Client: The target is the DUF4351 domain-containing protein from Catenulispora acidiphila.
Target sequence: MAMDLSFYRSPFSRQLRAEGHAEGVAEGVAEGRIASLHRILNKRGIFITEEQRVQLYACTDLDQLDAWLDRAAIATQASEVFDAG
Starting binder sequence: SEEEEAAIDARLSVEELAEKMRRFAAKLRALHARMRADPSVVLSEEQQRKILATLLRAARNVEKHPSLNDPLDEILLAAHRVLVANKRNAEANQ

Predicted starting complex, target first:
Amino acid sequence: MAMDLSFYRSPFSRQLRAEGHAEGVAEGVAEGRIASLHRILNKRGIFITEEQRVQLYACTDLDQLDAWLDRAAIATQASEVFDAG
Amino acid sequence: SEEEEAAIDARLSVEELAEKMRRFAAKLRALHARMRADPSVVLSEEQQRKILATLLRAARNVEKHPSLNDPLDEILLAAHRVLVANKRNAEANQ
């Protein structure tokens, strides 16, 4: 999958991300992980329950979000993403 | 109680539910702004449980009324930002 080039290609956007690093890194990175996971699941046709959706947005652990992303790349159903441990 | 809150929601129209959900999202955005501005602002365990319970109740409303998906998105994003800010503030004060 190509990066979201509309935002990432802008030199101004890259500067803003770098400058925002000190103040909101955890918010921005975690939020981006959630958005990417949603996009991947939609593209792969994997439906999640509303409870799993709450579980996703309630997560503040970047390692957990990255693990879910890794699983989403090869999963065929939501339980393989959220329940695999 | 959660049963009482669910009973209240069941009596509301879809539009009344949407407005109630948007008001909750606005309250969460305001709380997030306060937490960003003042690192001493942290949530108690009870406050966190109430937020989670409200998220789950809102999610069940969307299962019944898919048109409520956009208000739920607003709530979920605002709640996430509050929880991240709370983790940061709690760590800074402990």
């Amino acid at each position: 999958m190509a990066m979201d080039l509309s935002f990432y290609r802008s030199p101004f956007s890259r500067q803003l991300r770098a400058e925002g690093h000190a103040e909101g890194v955890a918010e921005g990175v975690a939020e981006g992980r959630i958005a990417s996971l949603h996009r991947i699941l939609n593209k792969r046709g994997i439906f999640i329950t509303e409870e799993q959706r709450v579980q996703l947005y309630a997560c503040t652990d970047l390692d957990q979000l990255d693990a879910w992303l890794d699983r989403a790349a090869i999963a065929t159903q939501a339980s393989e993403v959220f329940d695999a441990g | 109680s959660e049963e009482e809150e669910a009973a209240i929601d069941a009596r509301l129209s879809v539009e009344e539910l949407a407005e109630k959900m948007r008001r909750f999202a606005a309250k969460l955005r305001a709380l997030h702004a306060r937490m960003r501005a003042d690192p001493s602002v942290v949530l108690s365990e009870e406050q966190q449980r109430k937020i989670l319970a409200t998220l789950l109740r809102a999610a069940r409303n969307v299962e019944k009324h898919p048109s409520l998906n956009d208000p739920l998105d607003e709530i979920l994003l605002a709640a996430h930002r509050v929880l991240v800010a709370n983790k940061r503030n709690a760590e800074a004060n402990q």
Every structure and every verdict on binding discussed here is a computer prediction; nothing was tested in the laboratory.
The first trial is H80W. His80 sits on binder helix 4, against target residues Ala30, Glu31, Ile34 and Tyr57, and its side chain hydrogen-bonds to the backbone of Tyr57. What does Trp do there?

Consultant: It is predicted to destabilize the complex by a large margin, so the starting design remains the parent. The model offers no trustworthy placement for Trp80. A likely reason is size: Trp is much bulkier than His, and this position has target residues close around it.

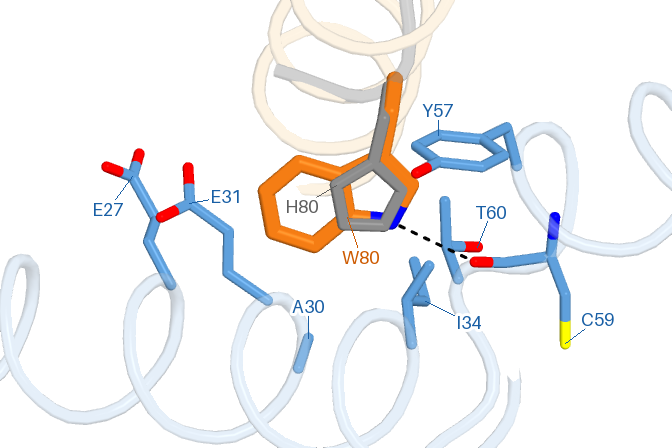
Close-up of H80W near target residues Glu31, Ile34 and Tyr57, with the old side chain in gray, the new one in orange and the target in blue. Only one of the repeated predictions is pictured each time, with dashes for its possible hydrogen bonds; the text follows the consensus of the predictions, so the two can differ.

Client: Next comes L83A, also on helix 4. In the parent, Leu83 lies against the target's Ala58. How does the shorter side chain fare?

Consultant: The variant scores far below the parent and is dropped. Where Ala83 would sit is not predicted reliably. Ala keeps the apolar character but loses most of the bulk, so the probable cost is lost apolar contact with Ala58.

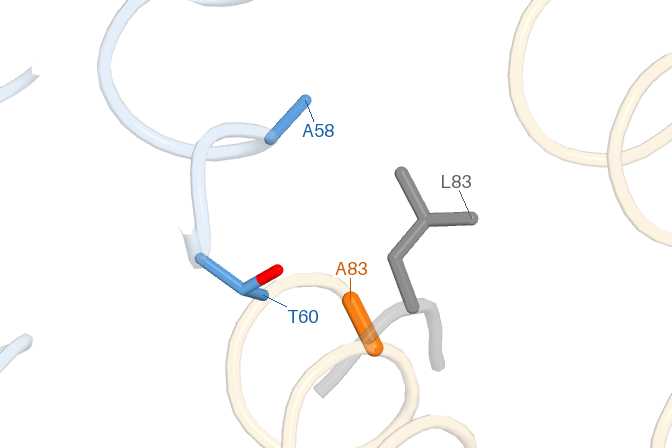
Close-up of L83A, with target residues Ala58 and Thr60.

Client: The third trial makes two substitutions, E63L and A85H. Glu63, on helix 3, rests against the target's Glu50, which carries the same charge. Ala85, on helix 4, only grazes Glu27. What happens?

Consultant: The modelled interface deteriorates clearly, and the parent is unchanged. Neither new side chain gets a dependable position. Leu63 removes the like-charge pairing but offers Glu50 nothing polar in return, which may be part of the problem. The two changes were made together, so the loss can't be assigned to either.

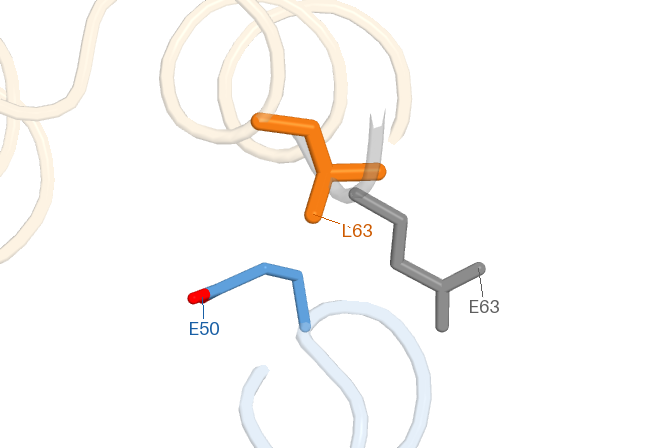
Close-up of E63L, with target residue Glu50.

Client: Then A59L. Ala59 is on helix 3, and it too touches Glu50. Does a larger apolar side chain help?

Consultant: No, this variant is predicted to destabilize the complex severely, and the parent stands. The prediction doesn't fix Leu59 in place with any certainty. Leu is considerably larger than Ala, so crowding against the target is a reasonable inference.

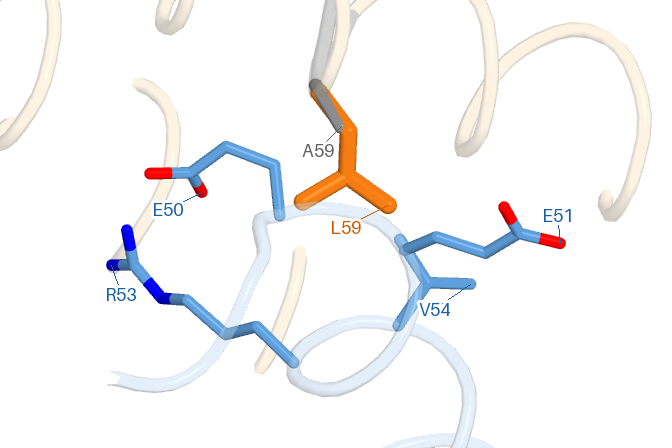
Close-up of A59L, the variant laid onto the earlier design's pose, with target residues Glu50, Glu51, Arg53 and Val54.

Client: The next trial pairs E45K with E63R. Both residues are on helix 3. Glu45 has no lasting contact with the target, while Glu63 still faces Glu50. What does reversing both charges do?

Consultant: The pair is predicted to stabilize the complex, and it becomes the new parent. Arg63 forms a salt bridge with the target's Glu51, and the binder's Val62 now rests on Glu50. Lys45 still has no lasting contact with the target. A positive side chain plausibly suits this acidic patch better than a negative one, though the two substitutions were never separated.

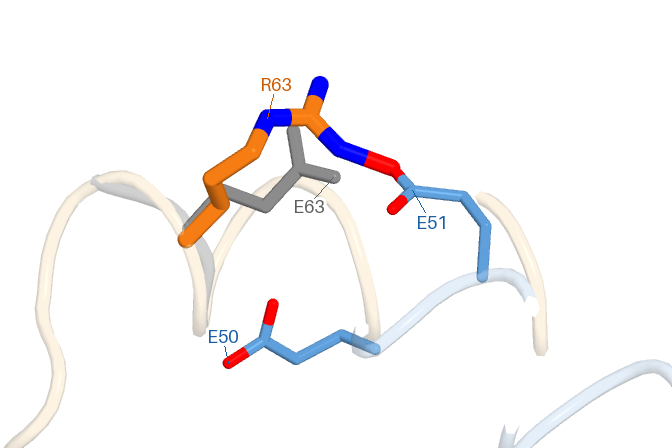
Close-up of E63R, the old binder laid onto the new pose, with target residues Glu50 and Glu51.

Client: On that new parent, I75V is tried. Ile75 is on helix 4 and has no lasting contact with the target. Does trimming it matter?

Consultant: The score is essentially level, so the parent is kept. Val75 has no lasting target contact either. Elsewhere, Arg36 gains a salt bridge with the target's Glu23, and the backbone of Asn69 gains a hydrogen bond to Arg53, without a visible benefit. Ile and Val are similar in size and polarity, which fits the small effect.

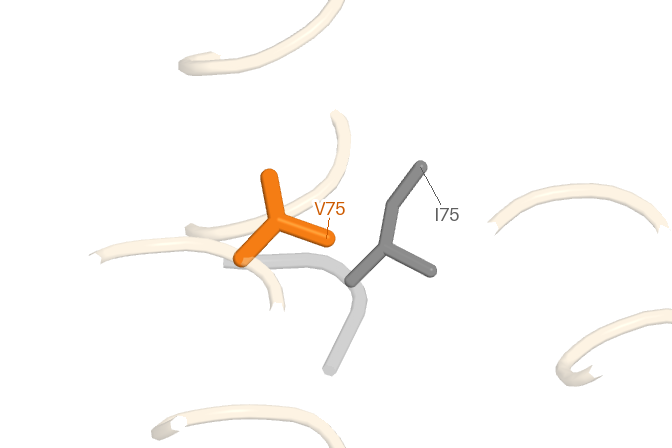
Close-up of I75V, where no target residue is close enough to be drawn.

Client: L76I looks just as mild. Leu76, on helix 4, touches Arg53, Val54 and Tyr57 of the target. How does Ile compare?

Consultant: It scores far below the parent, which stays in place. The model can't settle where Ile76 goes. Leu and Ile are equally large and equally apolar, so the difference probably lies in shape, with Ile branching closer to the backbone. The contacts alone don't explain so large a drop.

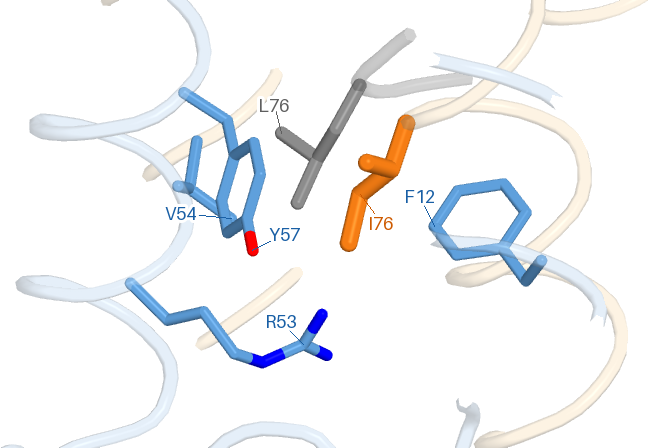
Close-up of L76I, with target residues Phe12, Arg53, Val54 and Tyr57.

Client: Now L55W together with D73E. Leu55, on helix 3, contacts the target's Val54. Asp73, on helix 4, makes a salt bridge with Arg53. Do larger versions of both work?

Consultant: The modelled interface deteriorates badly, and the parent is retained. Neither Trp55 nor Glu73 is placed with any assurance. Both replacements are larger than the originals, so poor fit is a fair guess, but the trial can't say which one does the harm.

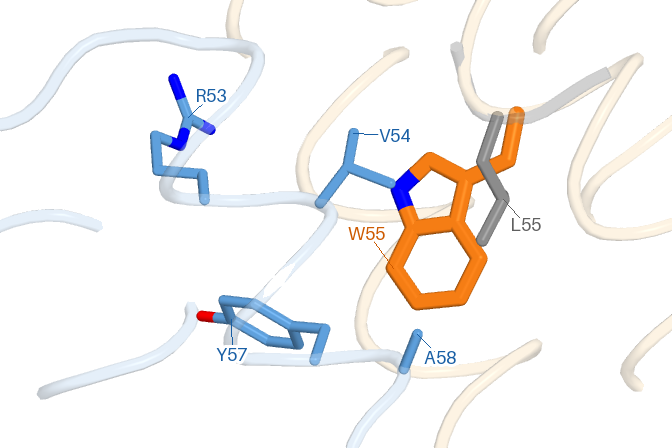
Close-up of L55W, the variant laid onto the earlier design's pose, with target residues Arg53, Val54, Tyr57 and Ala58.

Client: The next trial combines P71T and H80R, both on helix 4. Pro71 has no lasting target contact. His80 in the current parent touches Glu31, Ile34 and Tyr57 and hydrogen-bonds to the backbone of Tyr57. Can Arg use the acidic residues nearby?

Consultant: It does reach one, yet the variant is predicted to destabilize the complex strongly, and the parent is unchanged. Arg80 forms a salt bridge with the target's Glu27, touches Ile34 and hydrogen-bonds to the backbone of Tyr57 and Cys59. Thr71 makes no lasting contact. The binder shifts as a whole: Arg63 gains a salt bridge with Glu50, but Arg36 loses its own with Glu27, and Val62 and Arg81 lose their contacts with Glu50 and Glu31. Arg is longer than His, which may force the shift, though P71T came along too.

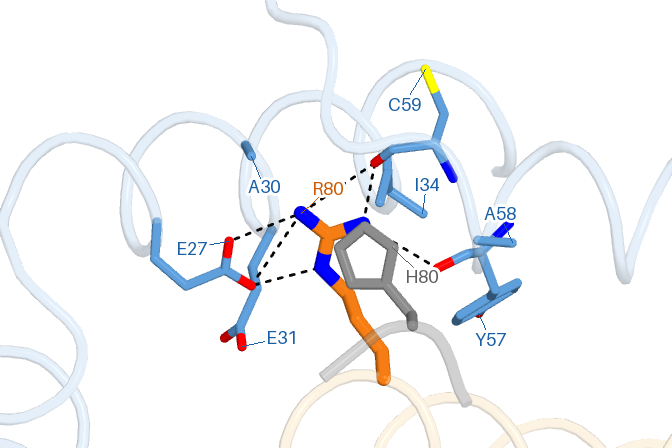
Close-up of H80R, with target residues Glu27, Ile34, Tyr57 and Cys59 among those drawn.

Client: L55H comes with R88I. Leu55 contacts Val54 as before, and Arg88, on helix 4, makes a salt bridge with the target's Glu27. What follows?

Consultant: The pair scores far below the parent and isn't carried forward. The prediction is unsure of both His55 and Ile88. Each swap plausibly mismatches its neighbour, with a more polar side chain facing Val54 and an uncharged one facing Glu27. Their shares of the loss remain unknown.

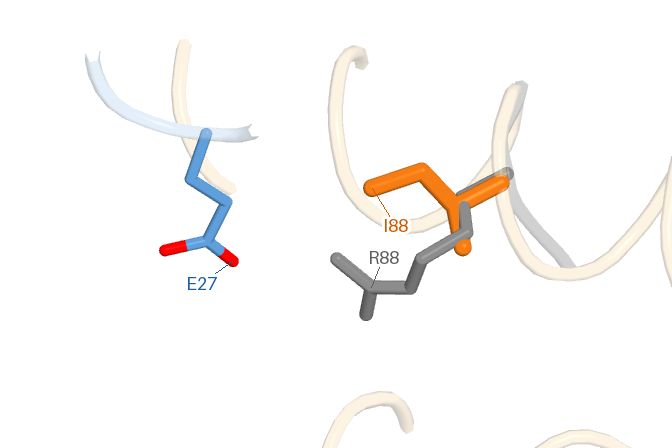
Close-up of R88I, the variant laid onto the earlier design's pose, with target residue Glu27.

Client: R36M removes a charge on helix 2, where Arg36 contacts Glu27 and forms a salt bridge with it. Is that charge needed?

Consultant: Apparently not: the predicted outcome barely moves, and the parent is kept. Met36 has no lasting contact with the target. The likely inference is that this salt bridge adds little to the predicted binding.

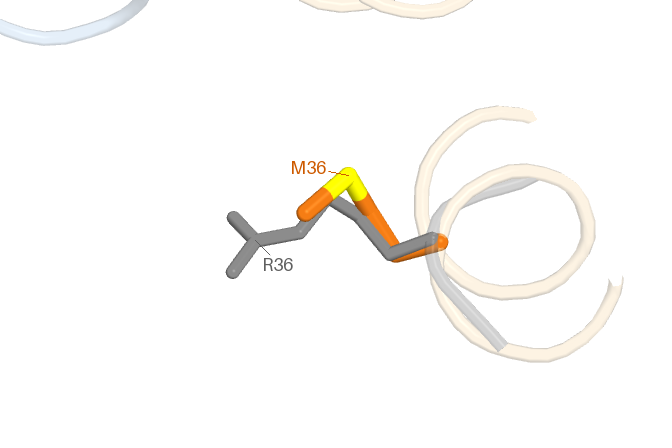
Close-up of R36M, the old binder laid onto the new pose, where no target residue is close enough to be drawn.

Client: L55Q changes position 55 alone. Leu55 still lies on Val54. Does Gln, similar in length but polar, serve as well?

Consultant: The variant scores clearly below the parent, which remains. Gln55 still touches Val54, so the contact survives while its character changes. A polar side chain is probably a poorer partner for apolar Val.

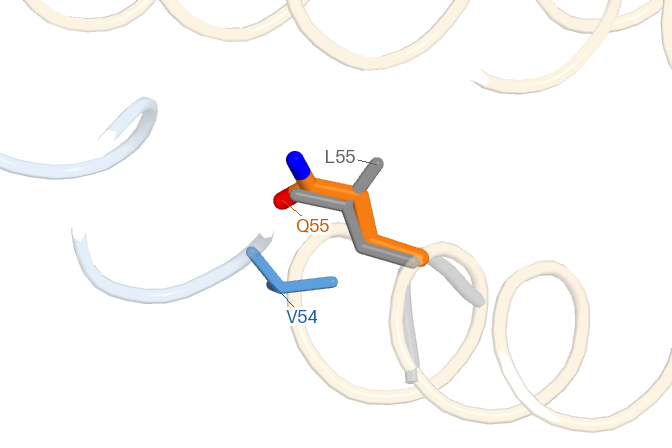
Close-up of L55Q, the old binder laid onto the new pose, with target residue Val54.

Client: Next, N69Q and L77A, both on helix 4. Asn69 hydrogen-bonds to the target's Arg53, and Leu77 touches Phe12 and Glu31. What do these two do together?

Consultant: There is no real change in the predictions, so the parent stays. Gln69 only brushes Glu50 and Arg53, and Ala77 touches Pro11 and Phe12. Leu72 loses its contact with Arg53, and Arg81 its packing against Glu31. The contacts don't show why these losses cost so little; opposing effects of the two substitutions could be hidden.

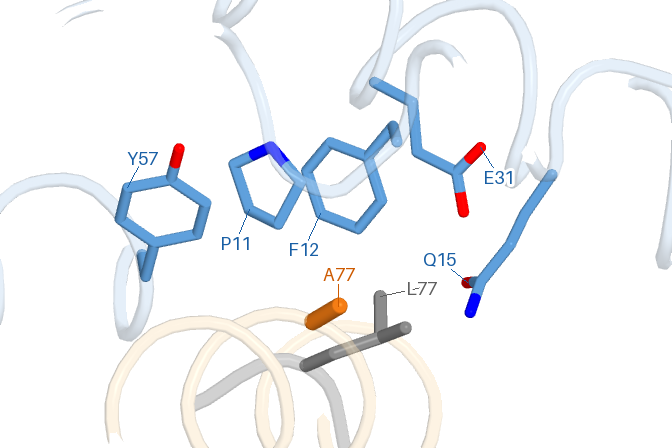
Close-up of L77A, with target residues Pro11, Phe12 and Glu31 among those drawn.

Client: L52D puts a charge on helix 3, where Leu52 lies at the edge of contact with Val54 and Ala58. Is such a marginal position forgiving?

Consultant: Not to this change, which is predicted to destabilize the complex heavily; the parent holds. Asp52 has no reliable modelled position. A negative charge probably sits badly beside two apolar side chains.

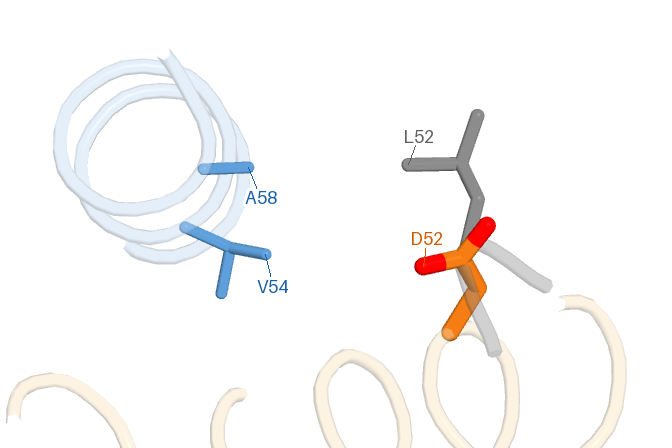
Close-up of L52D, with target residues Val54 and Ala58.

Client: R36Q returns to helix 2 and the Arg36 salt bridge with Glu27. Does a neutral but polar side chain differ from Met?

Consultant: Not in outcome: the score matches the parent's closely, and the parent is kept. Gln36 replaces the salt bridge with a hydrogen bond to Glu27. As with Met, the charge here seems dispensable.

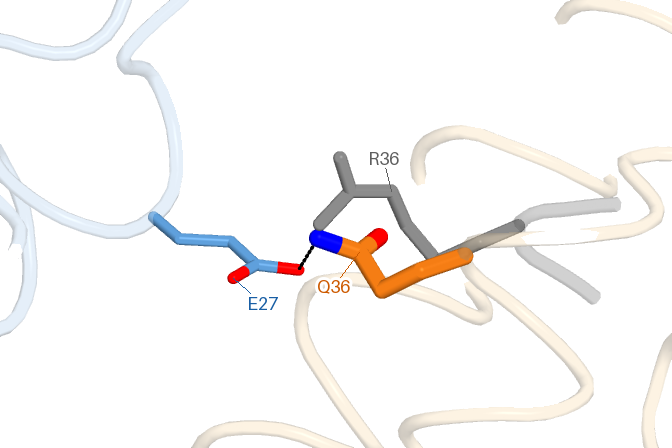
Close-up of R36Q, with target residue Glu27.

Client: R81H tests another Arg, on helix 4. Arg81 touches Glu31 and forms a salt bridge with it. Is this one equally dispensable?

Consultant: Far from it: the modelled interface deteriorates greatly, and the parent is unchanged. His81 keeps a hydrogen bond to Glu31 but not the salt bridge, and Val62 loses its contact with Glu50. His is shorter and usually carries little positive charge at neutral pH, so it probably answers Glu31 less well.

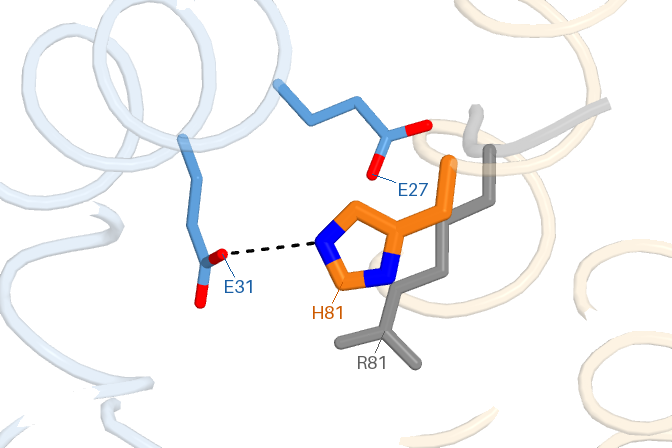
Close-up of R81H, with target residues Glu27 and Glu31.

Client: And L72Q? Leu72, on helix 4, lies against the target's Arg53.

Consultant: This variant scores above the parent and replaces it. Gln72 makes only slight contact with Glu50 and Val54. Arg63 gains contact with Glu50, while Asn69 loses its hydrogen bond to Arg53. A polar side chain may suit these charged surroundings better than Leu, but the contacts don't fully account for the gain.

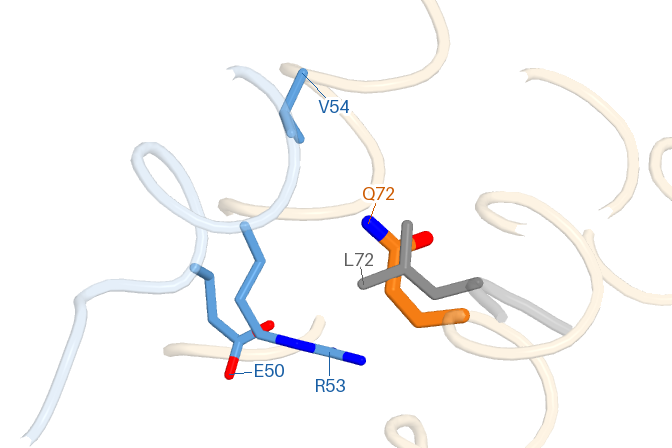
Close-up of L72Q, with target residues Glu50, Arg53 and Val54.

Client: Which design stands best overall, and how does it compare with the start?

Consultant: The best is the L72Q variant, which also carries E45K and E63R. It scores far above the starting design, with a confidently predicted interface.
Final binder sequence: SEEEEAAIDARLSVEELAEKMRRFAAKLRALHARMRADPSVVLSKEQQRKILATLLRAARNVRKHPSLNDPQDEILLAAHRVLVANKRNAEANQ

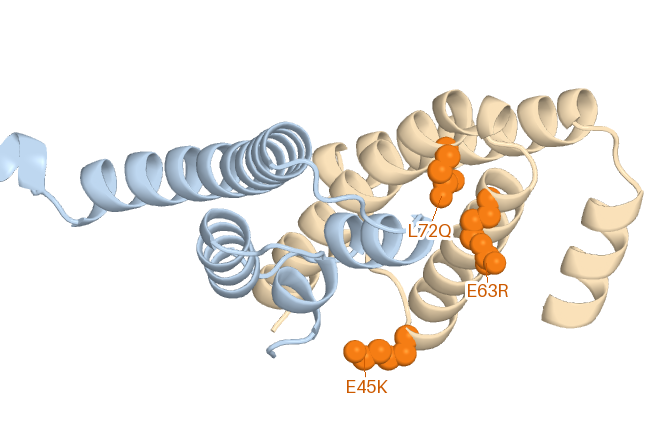
The whole final complex, with the target in pale blue, the binder in pale orange and the side chains that differ from the start as orange spheres.

Client: So what does this target want from a binder?

Consultant: The predictions favor an apolar core on helices 3 and 4, ringed by well-placed charges. Leu76 and Leu83 meet Val54, Tyr57 and Ala58, and neither Ile at 76 nor Ala at 83 is tolerated. Leu55 should stay apolar, since Gln alone weakens the prediction; Trp and His also fail there, but only in company. Asp at 52 is to be avoided.

Size matters where the fit is close. Position 59 favors small Ala over Leu, and position 80 favors His, which reaches the backbone of Tyr57. Trp fails there alone, and Arg fails alongside P71T.

For the target's acidic residues, Arg81 opposite Glu31 looks important, and Arg63 near Glu50 and Glu51 looks favorable, though it arrived with E45K. Arg88 near Glu23 and Glu27, and Asp73 opposite Arg53, are sensible to keep, but their changes were tested only in pairs. Not every salt bridge counts: Arg36 can become Met or Gln at little predicted cost. Position 75 accepts Val, and position 72 does better with polar Gln than with Leu. The main things to avoid are added bulk at 59 or 80, polar or charged groups facing Val54 from 55 or 52, and the loss of Arg81.